Engineer: The target is an HNH endonuclease signature motif containing protein: MVGAVNEKECRRIVIERSEGYCERCGNGSMAVTMDHRKPRSQLGKWEPANISALCGHGTIGCHSWKEHNPRDAAELGFRVWSYQDPREVPVFRRGVWVVLDNEGGFTLA

The starting minibinder is: VIPYEPLDEAGSLFYVQLPDGLGVYVYLDRNRSLHVIVDSDDPTDEQMRQLNEFMREIRAEYRRRHA

Computed backbone of the complex, before any changes:
């Protein structure tokens, strides 16, 4: 990949990949937020493989679930630990295990 | 101010800045479902409350135009 995508381009890619639905539960009526699988505090970057669109935010929805249940989130791939590469960690996306790439795609894991 | 004209075309994406500064994208998917994506990874509770009001307003307006 030539260079890292910028934050705005990453958001656009993830919007298109998710089509505005939650990438865990598939909810399409609640607003989604962009969540870093590997947190920015642990050097997680704005790149499509590290971002999941989750419904809700810190107090509601799958975003809240991920924040309050980091061990469960890691088991389902929505939390990526600092030593892992998001492009290599499968995520249980809408009932299917996939590996995300940095171009807006994913493959069955 | 809500720019409702893009809501007539499937695949449309437009950006709105809410009164407290929160940016959101509004996406009309190919199944004519309306989605809101927050342009922040750490919105405040007040920003989320205003977003919920926005969601109700834009969905109601969409239904009224396309009922």
């Amino acid at each position: 990949m030539v260079g890292a995508v910028n934050e705005k381009e990453c958001r656009r890619i993830v919007i298109e990949r998710s089509e505005g639905y939650c990438e865990r539960c598939g909810n399409g009526s609640m607003a989604v937020t962009m969540d870093h699988r590997k947190p920015r505090s642990q050097l997680g970057k704005w790149e499509p493989a590290n971002i999941s669109a989750l419904c809700g935010h810190g107090t509601i929805g799958c975003h809240s679930w991920k924040e309050h249940n980091p061990r469960d989130a890691a088991e389902l791939g929505f939390r990526v630990w600092s030593y892992q590469d998001p492009r290599e960690v499968p995520v249980f996306r809408r009932g299917v295990w996939v590996v995300l790439d940095n171009e807006g795609g994913f493959t069955l894991a | 101010v809500i720019p409702y004209e893009p809501l007539d075309e499937a695949g449309s994406l437009f950006y709105v800045q809410l009164p407290d500064g929160l940016g959101v994208y509004v996406y009309l998917d190919r199944n004519r479902s309306l989605h809101v994506i927050v342009d922040s990874d750490d919105p405040t509770d007040e920003q989320m409350r205003q977003l919920n009001e926005f969601m109700r307003e834009i969905r109601a307006e969409y239904r009224r135009r396309h009922a």

Where do they meet?

Analyst: The binder's third strand pairs with a target strand, with Val36 and Val38 making backbone hydrogen bonds to target Val32. Binder Tyr25 and Ile37 cover target Ile15, Asp29 and His35 reach target Tyr21, and the binder's helix lies against target Ala31 and His57. All structures and binding effects here come from computational prediction, not laboratory measurement.

Engineer: How does a candidate with the binder mutations Leu13Ala/Val38Leu fare?

Analyst: It is predicted to impair binding. Leu13 grazes target Arg12 and Ile15, while Val38 rests on target Thr33. The mutant cannot be placed reliably, so the cause is unclear.

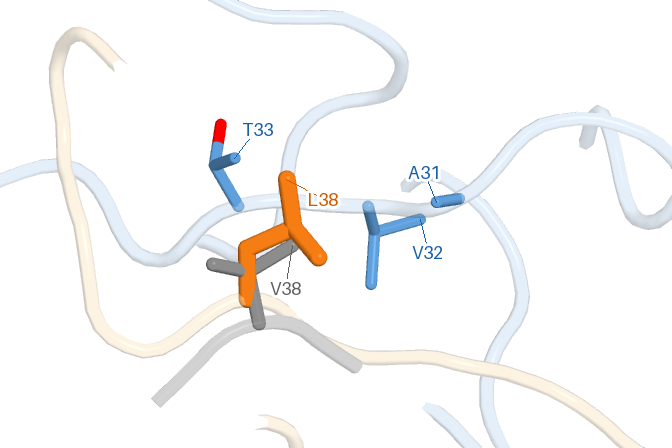
Val38Leu, with the old side chain gray, the new one orange, and target Ala31, Val32 and Thr33 blue. These views use one predicted model apiece and draw its polar contacts as dashes; the text counts only contacts that most of the models share.

Engineer: What about Asp39Glu/Ser40Asp, in the loop after that strand?

Analyst: The pair is predicted to improve binding greatly and becomes the running best. Position 39 trades a salt bridge with target Arg11 for a backbone hydrogen bond, and position 40 stays peripheral. Binder Pro43 gains contact with target Thr33, so the loop may settle better.

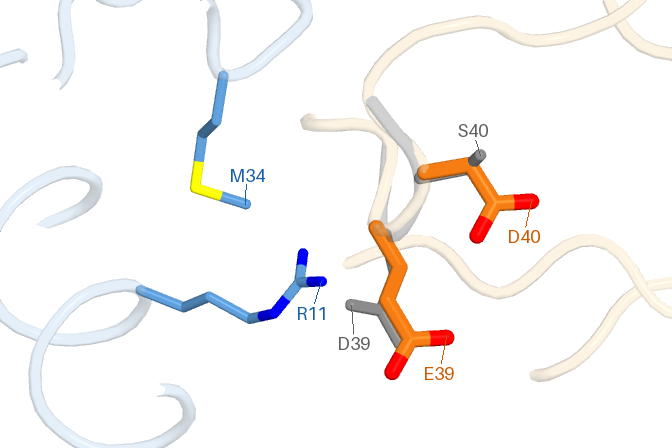
Asp39Glu/Ser40Asp near target Arg11 and Met34.

Engineer: And Asp29Ile/Asp41Met?

Analyst: That is predicted to be severely damaging, leaving no dependable arrangement. Asp29 hydrogen-bonds to target Tyr21, and Asp41 forms a salt bridge with target Arg40. Hydrophobic side chains can supply neither interaction, which plausibly explains the loss.

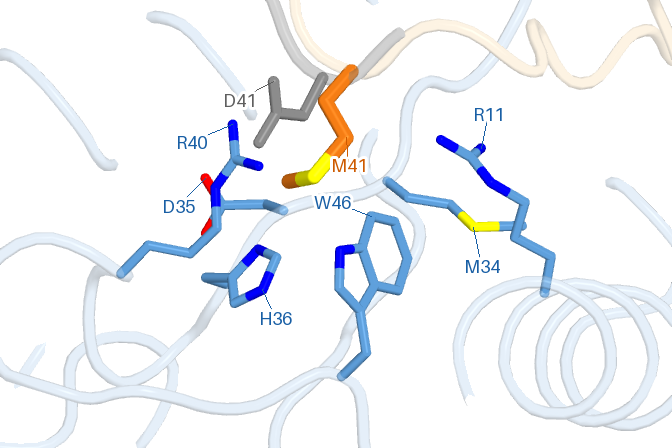
Asp41Met near target Asp35, His36 and Arg40.

Engineer: What does Ile37Glu/Glu39Met/Met55Gln do?

Analyst: It is predicted to destabilize the complex greatly, and its contacts are uncertain. Ile37 sits among target Ile15, Gly20, Val32 and Met34, where burying a charge is probably costly. Replacing Met55, against target Met30 and Ala31, or Glu39 could also contribute.

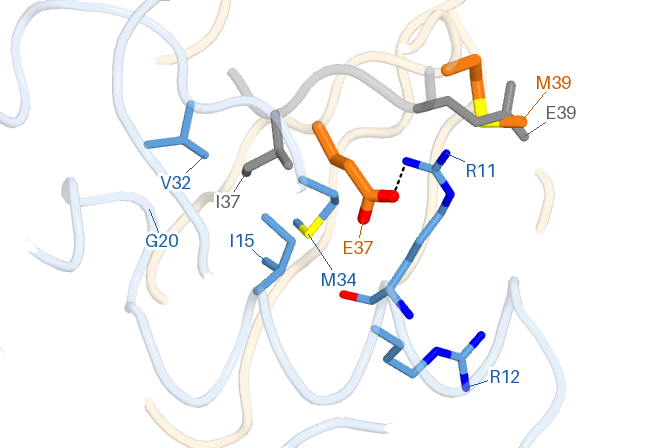
Ile37Glu/Glu39Met with target Arg11, Ile15, Val32 and Met34.

Engineer: How about Asp41Glu/Asp42His/Met48His?

Analyst: This candidate is predicted to be highly advantageous and becomes the running best. The longer Glu41 keeps the bridge to target Arg40 and adds hydrogen bonds to target His36, despite approaching the target's acidic Asp35. His42 replaces a likely repulsion from target Glu67 with a hydrogen bond. In the helix, position 48 shifts from target His57 to Gly56. Any of these might contribute.

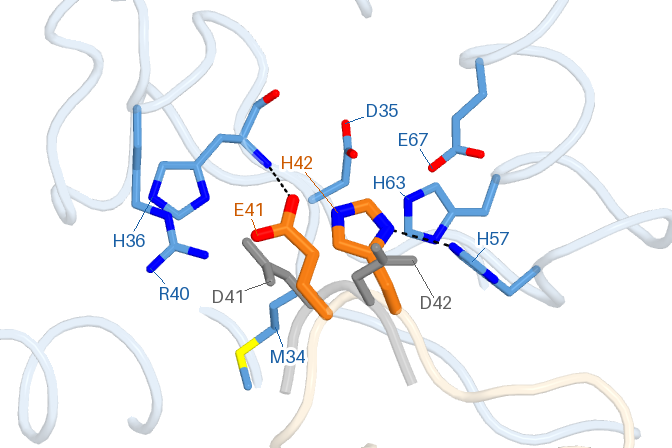
Asp41Glu/Asp42His with target His36, Arg40 and Glu67.

Engineer: What happens with Val38Leu/Ala67Gln?

Analyst: Binding is predicted to be greatly impaired. Leu38 keeps valine's contacts, and position 67 has no lasting contact either way, so the local picture does not explain it. Elsewhere, binder Tyr27 loses contact with target Glu16, and binder Asp29 and Arg30 lose packing against target Glu19.

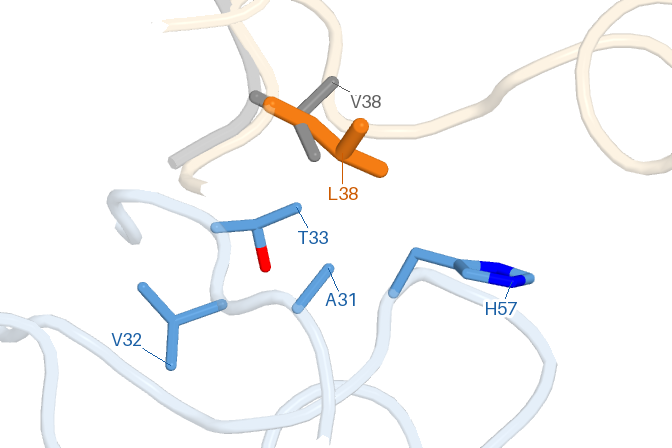
Val38Leu beside target Val32, Thr33 and His57.

Engineer: And Phe14Ile/Val38Leu/Leu51Ala?

Analyst: Together they are predicted to stabilize the complex, and all three carry forward. Leu38 preserves the strand pairing, position 14 stays off the interface, and position 51 still only brushes target Ala31. Binder Asp45 gains a hydrogen bond to target His57. The smaller residues may make room for Leu38, though no candidate isolates that effect.

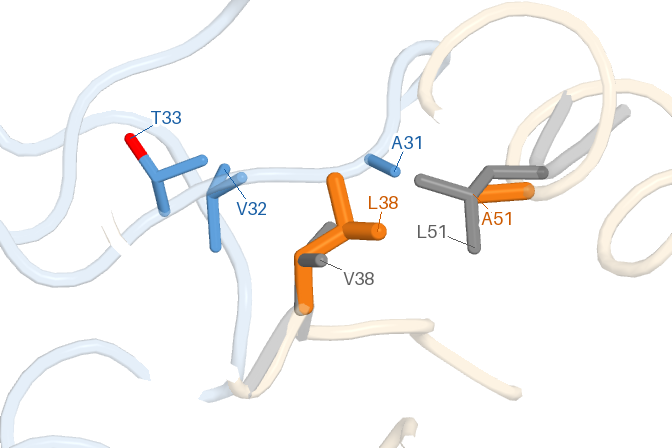
Val38Leu/Leu51Ala beside target Ala31, Val32 and Thr33.

Engineer: What about Tyr27Asn/His35Tyr/Ile37Leu?

Analyst: It is predicted to be very damaging, with no credible placement. Tyr27 lies across target Ile15, Glu16 and Glu19, His35 hydrogen-bonds to the backbone of target Gly20, and Ile37 fills the hydrophobic patch. Reshaping all three probably spoils the sheet's fit.

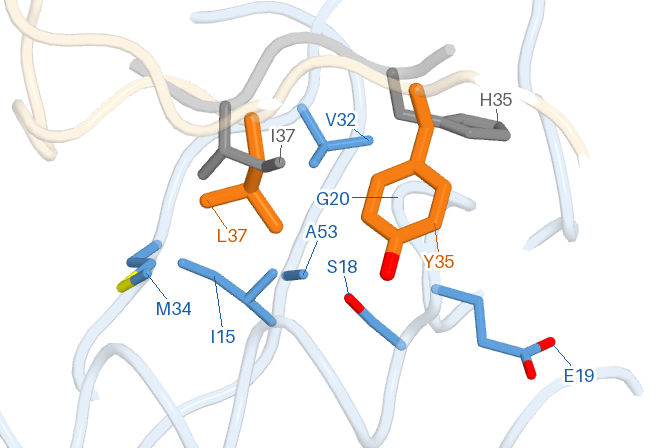
His35Tyr/Ile37Leu with target Ile15, Glu19, Gly20 and Val32.

Engineer: How does Ile37Asp/Met55Ser fare?

Analyst: A large destabilization is predicted, and the new contacts are unresolved. Again an acid replaces the isoleucine on the hydrophobic patch, while a small polar residue replaces the methionine against target Ser29 and Met30. Lost nonpolar packing is a likely cause.

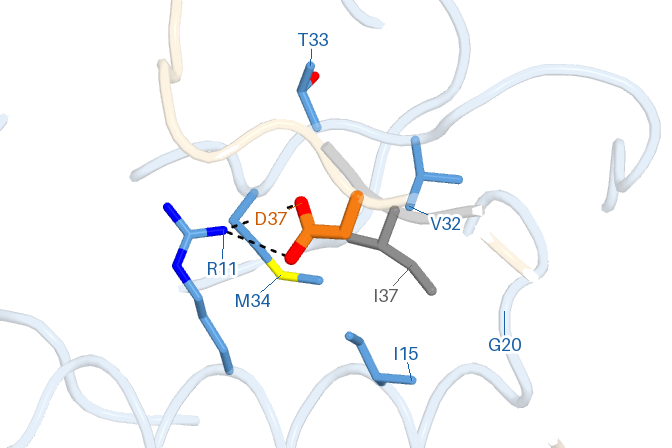
Ile37Asp with target Ile15, Val32 and Met34.

Engineer: And His35Gln/Asp40Tyr/Glu41His?

Analyst: These mutations are predicted to impair binding. Gln35 adds hydrogen bonds to target Tyr21 and Gly28, and Tyr40 remains marginal. His41 loses the hydrogen bonds to target His36 but gains one to the backbone of target Met34. Added hydrogen bonds evidently do not guarantee a better design.

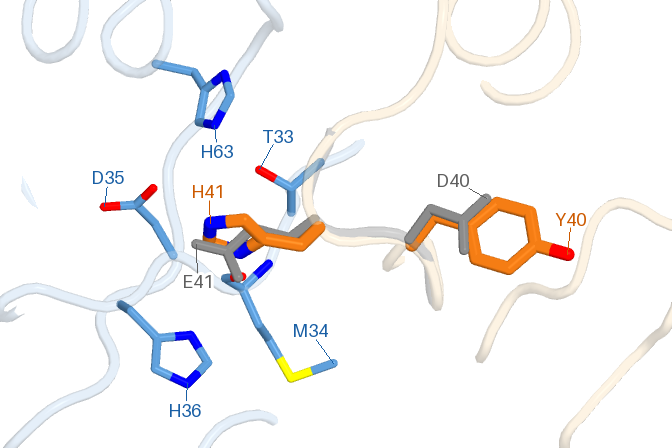
Asp40Tyr/Glu41His near target Thr33, Met34 and His36.

Engineer: What does Asp45Ala/His48Phe do in the helix?

Analyst: It is predicted to be tolerated, with no clear change, so the running best stays. Hydrogen bonds to target His57 and the Ala31 backbone disappear, while Phe48 extends its packing to target Ala31 and Ile60. Nonpolar contact may offset the polar losses.

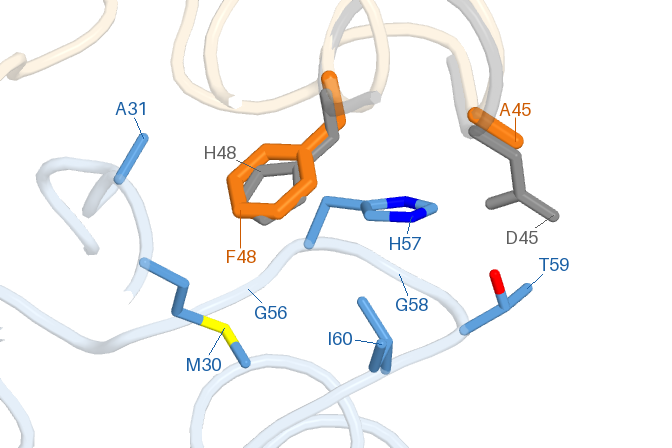
Asp45Ala/His48Phe with target Met30, Ala31, His57 and Ile60.

Engineer: How about Tyr15Arg/Asn31Ala/Asp45Ala?

Analyst: This set is predicted to be damaging. Ala45 gives up the hydrogen bond to target His57, here without a phenylalanine that might compensate. Position 15 is off the interface and Asn31 only skims target Tyr21, but neighbouring binder Asp29 and Arg30 lose contacts, so indirect effects are possible.

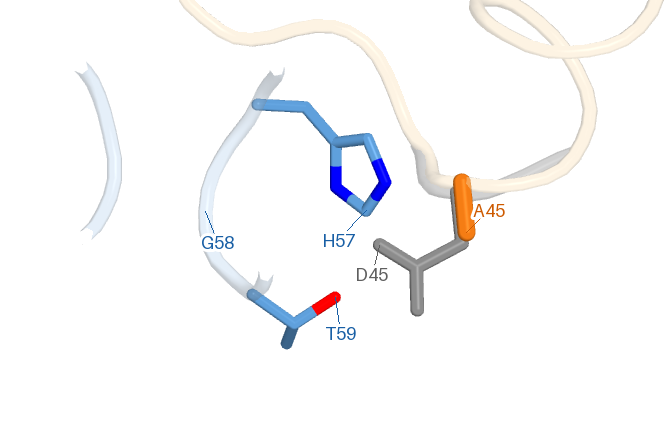
Asp45Ala beside target His57, Gly58 and Thr59.

Engineer: And Asp29Ile/His42Arg?

Analyst: The pair is predicted to impair binding sharply. Arg42 gains a salt bridge with target Glu67, which His42 only grazes in the running best. However, Ile29 loses the hydrogen bond to target Tyr21, and binder Arg30 loses its backbone bond to target Glu19. Those losses appear to outweigh the bridge.

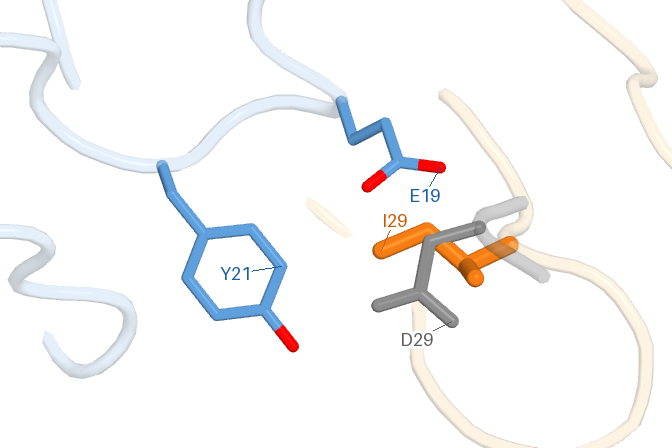
Asp29Ile beside target Glu19 and Tyr21.

Engineer: What happens with Tyr27His/Ile37Phe/Asp40Leu?

Analyst: The complex is predicted to be strongly destabilized. The smaller His27 retains target Ile15 but loses Glu16 and Glu19, and binder Asp29 and Arg30 also shed contacts. Phe37 keeps isoleucine's partners and Leu40 stays peripheral, which points tentatively to position 27.

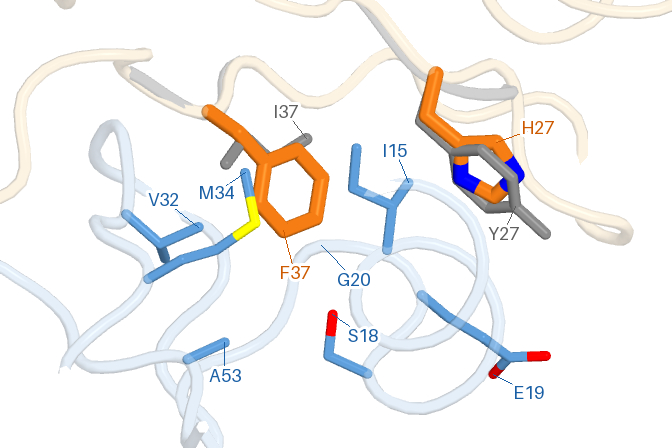
Tyr27His/Ile37Phe with target Ile15, Glu19 and Val32.

Engineer: What about Val36Thr/Ile37Leu/Ala51Tyr?

Analyst: That candidate is predicted to be highly damaging and has no trustworthy docked structure. Val36 and Ala51 both lie near target Ala31, where added polarity or bulk could disturb the strand pairing. Leucine's different branching at 37 may also fit poorly.

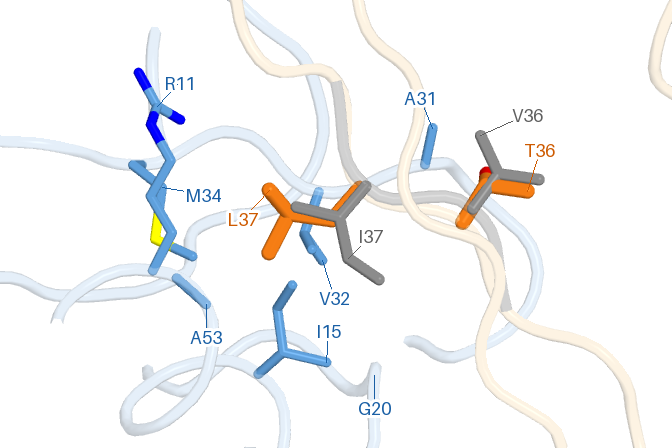
Val36Thr/Ile37Leu with target Ile15, Ala31 and Val32.

Engineer: And Ile37Phe/Glu41Ser?

Analyst: It is predicted to be tolerated, leaving the running best in place. Phe37 still covers target Ile15, Gly20 and Val32, though not Met34. Ser41 bonds to the backbone of target Met34 instead of to His36. The patch apparently accepts an aromatic ring, and Glu41 seems replaceable in this combination.

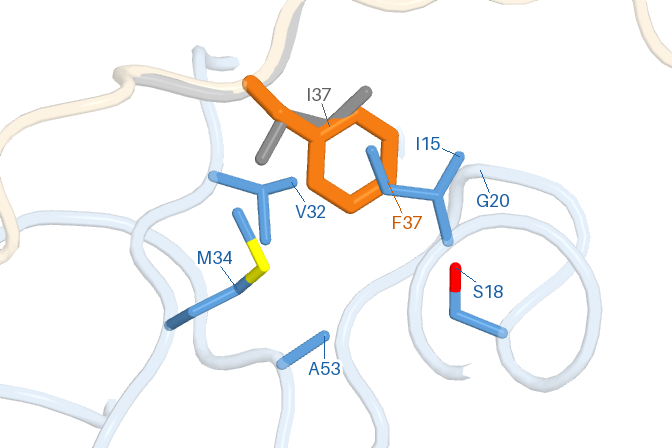
Ile37Phe with target Ile15, Gly20, Val32 and Met34.

Engineer: Which design is best overall?

Analyst: The one carrying Phe14Ile/Val38Leu/Asp39Glu/Ser40Asp/Asp41Glu/Asp42His/Met48His/Leu51Ala, which is predicted to bind far better than the start and has a confidently modelled interface. Its sequence is: VIPYEPLDEAGSLIYVQLPDGLGVYVYLDRNRSLHVILEDEHPTDEQHRQANEFMREIRAEYRRRHA

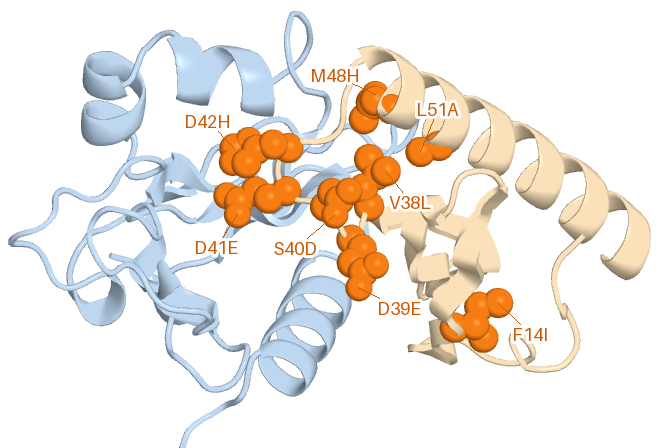
The final complex, with the target pale blue, the binder pale orange and the mutated side chains as orange spheres.

Engineer: What does this target want from a binder?

Analyst: The predictions favor a strand paired with target Val32 through binder positions 36 and 38, with a hydrophobic residue at 37, isoleucine or possibly phenylalanine. Beside it, they favor keeping Tyr25 and Tyr27 over target Ile15, His35 against target Gly20, and Asp29 hydrogen-bonded to target Tyr21.

The binder's loop does best with Glu39, Asp40, a hydrogen-bonding glutamate or serine at 41, and histidine at 42. Its helix suits methionine at 55 and a ring at 48 near target Gly56 and His57, either histidine with Asp45 or phenylalanine with Ala45. Leu38 appears in an improved candidate only alongside smaller residues at 14 and 51.

The predictions disfavor candidates with an acid or leucine at 37, isoleucine at 29, a smaller residue at 27, a polar one at 55 or tyrosine at 51. Because the mutations come in groups, each single-position preference remains an inference.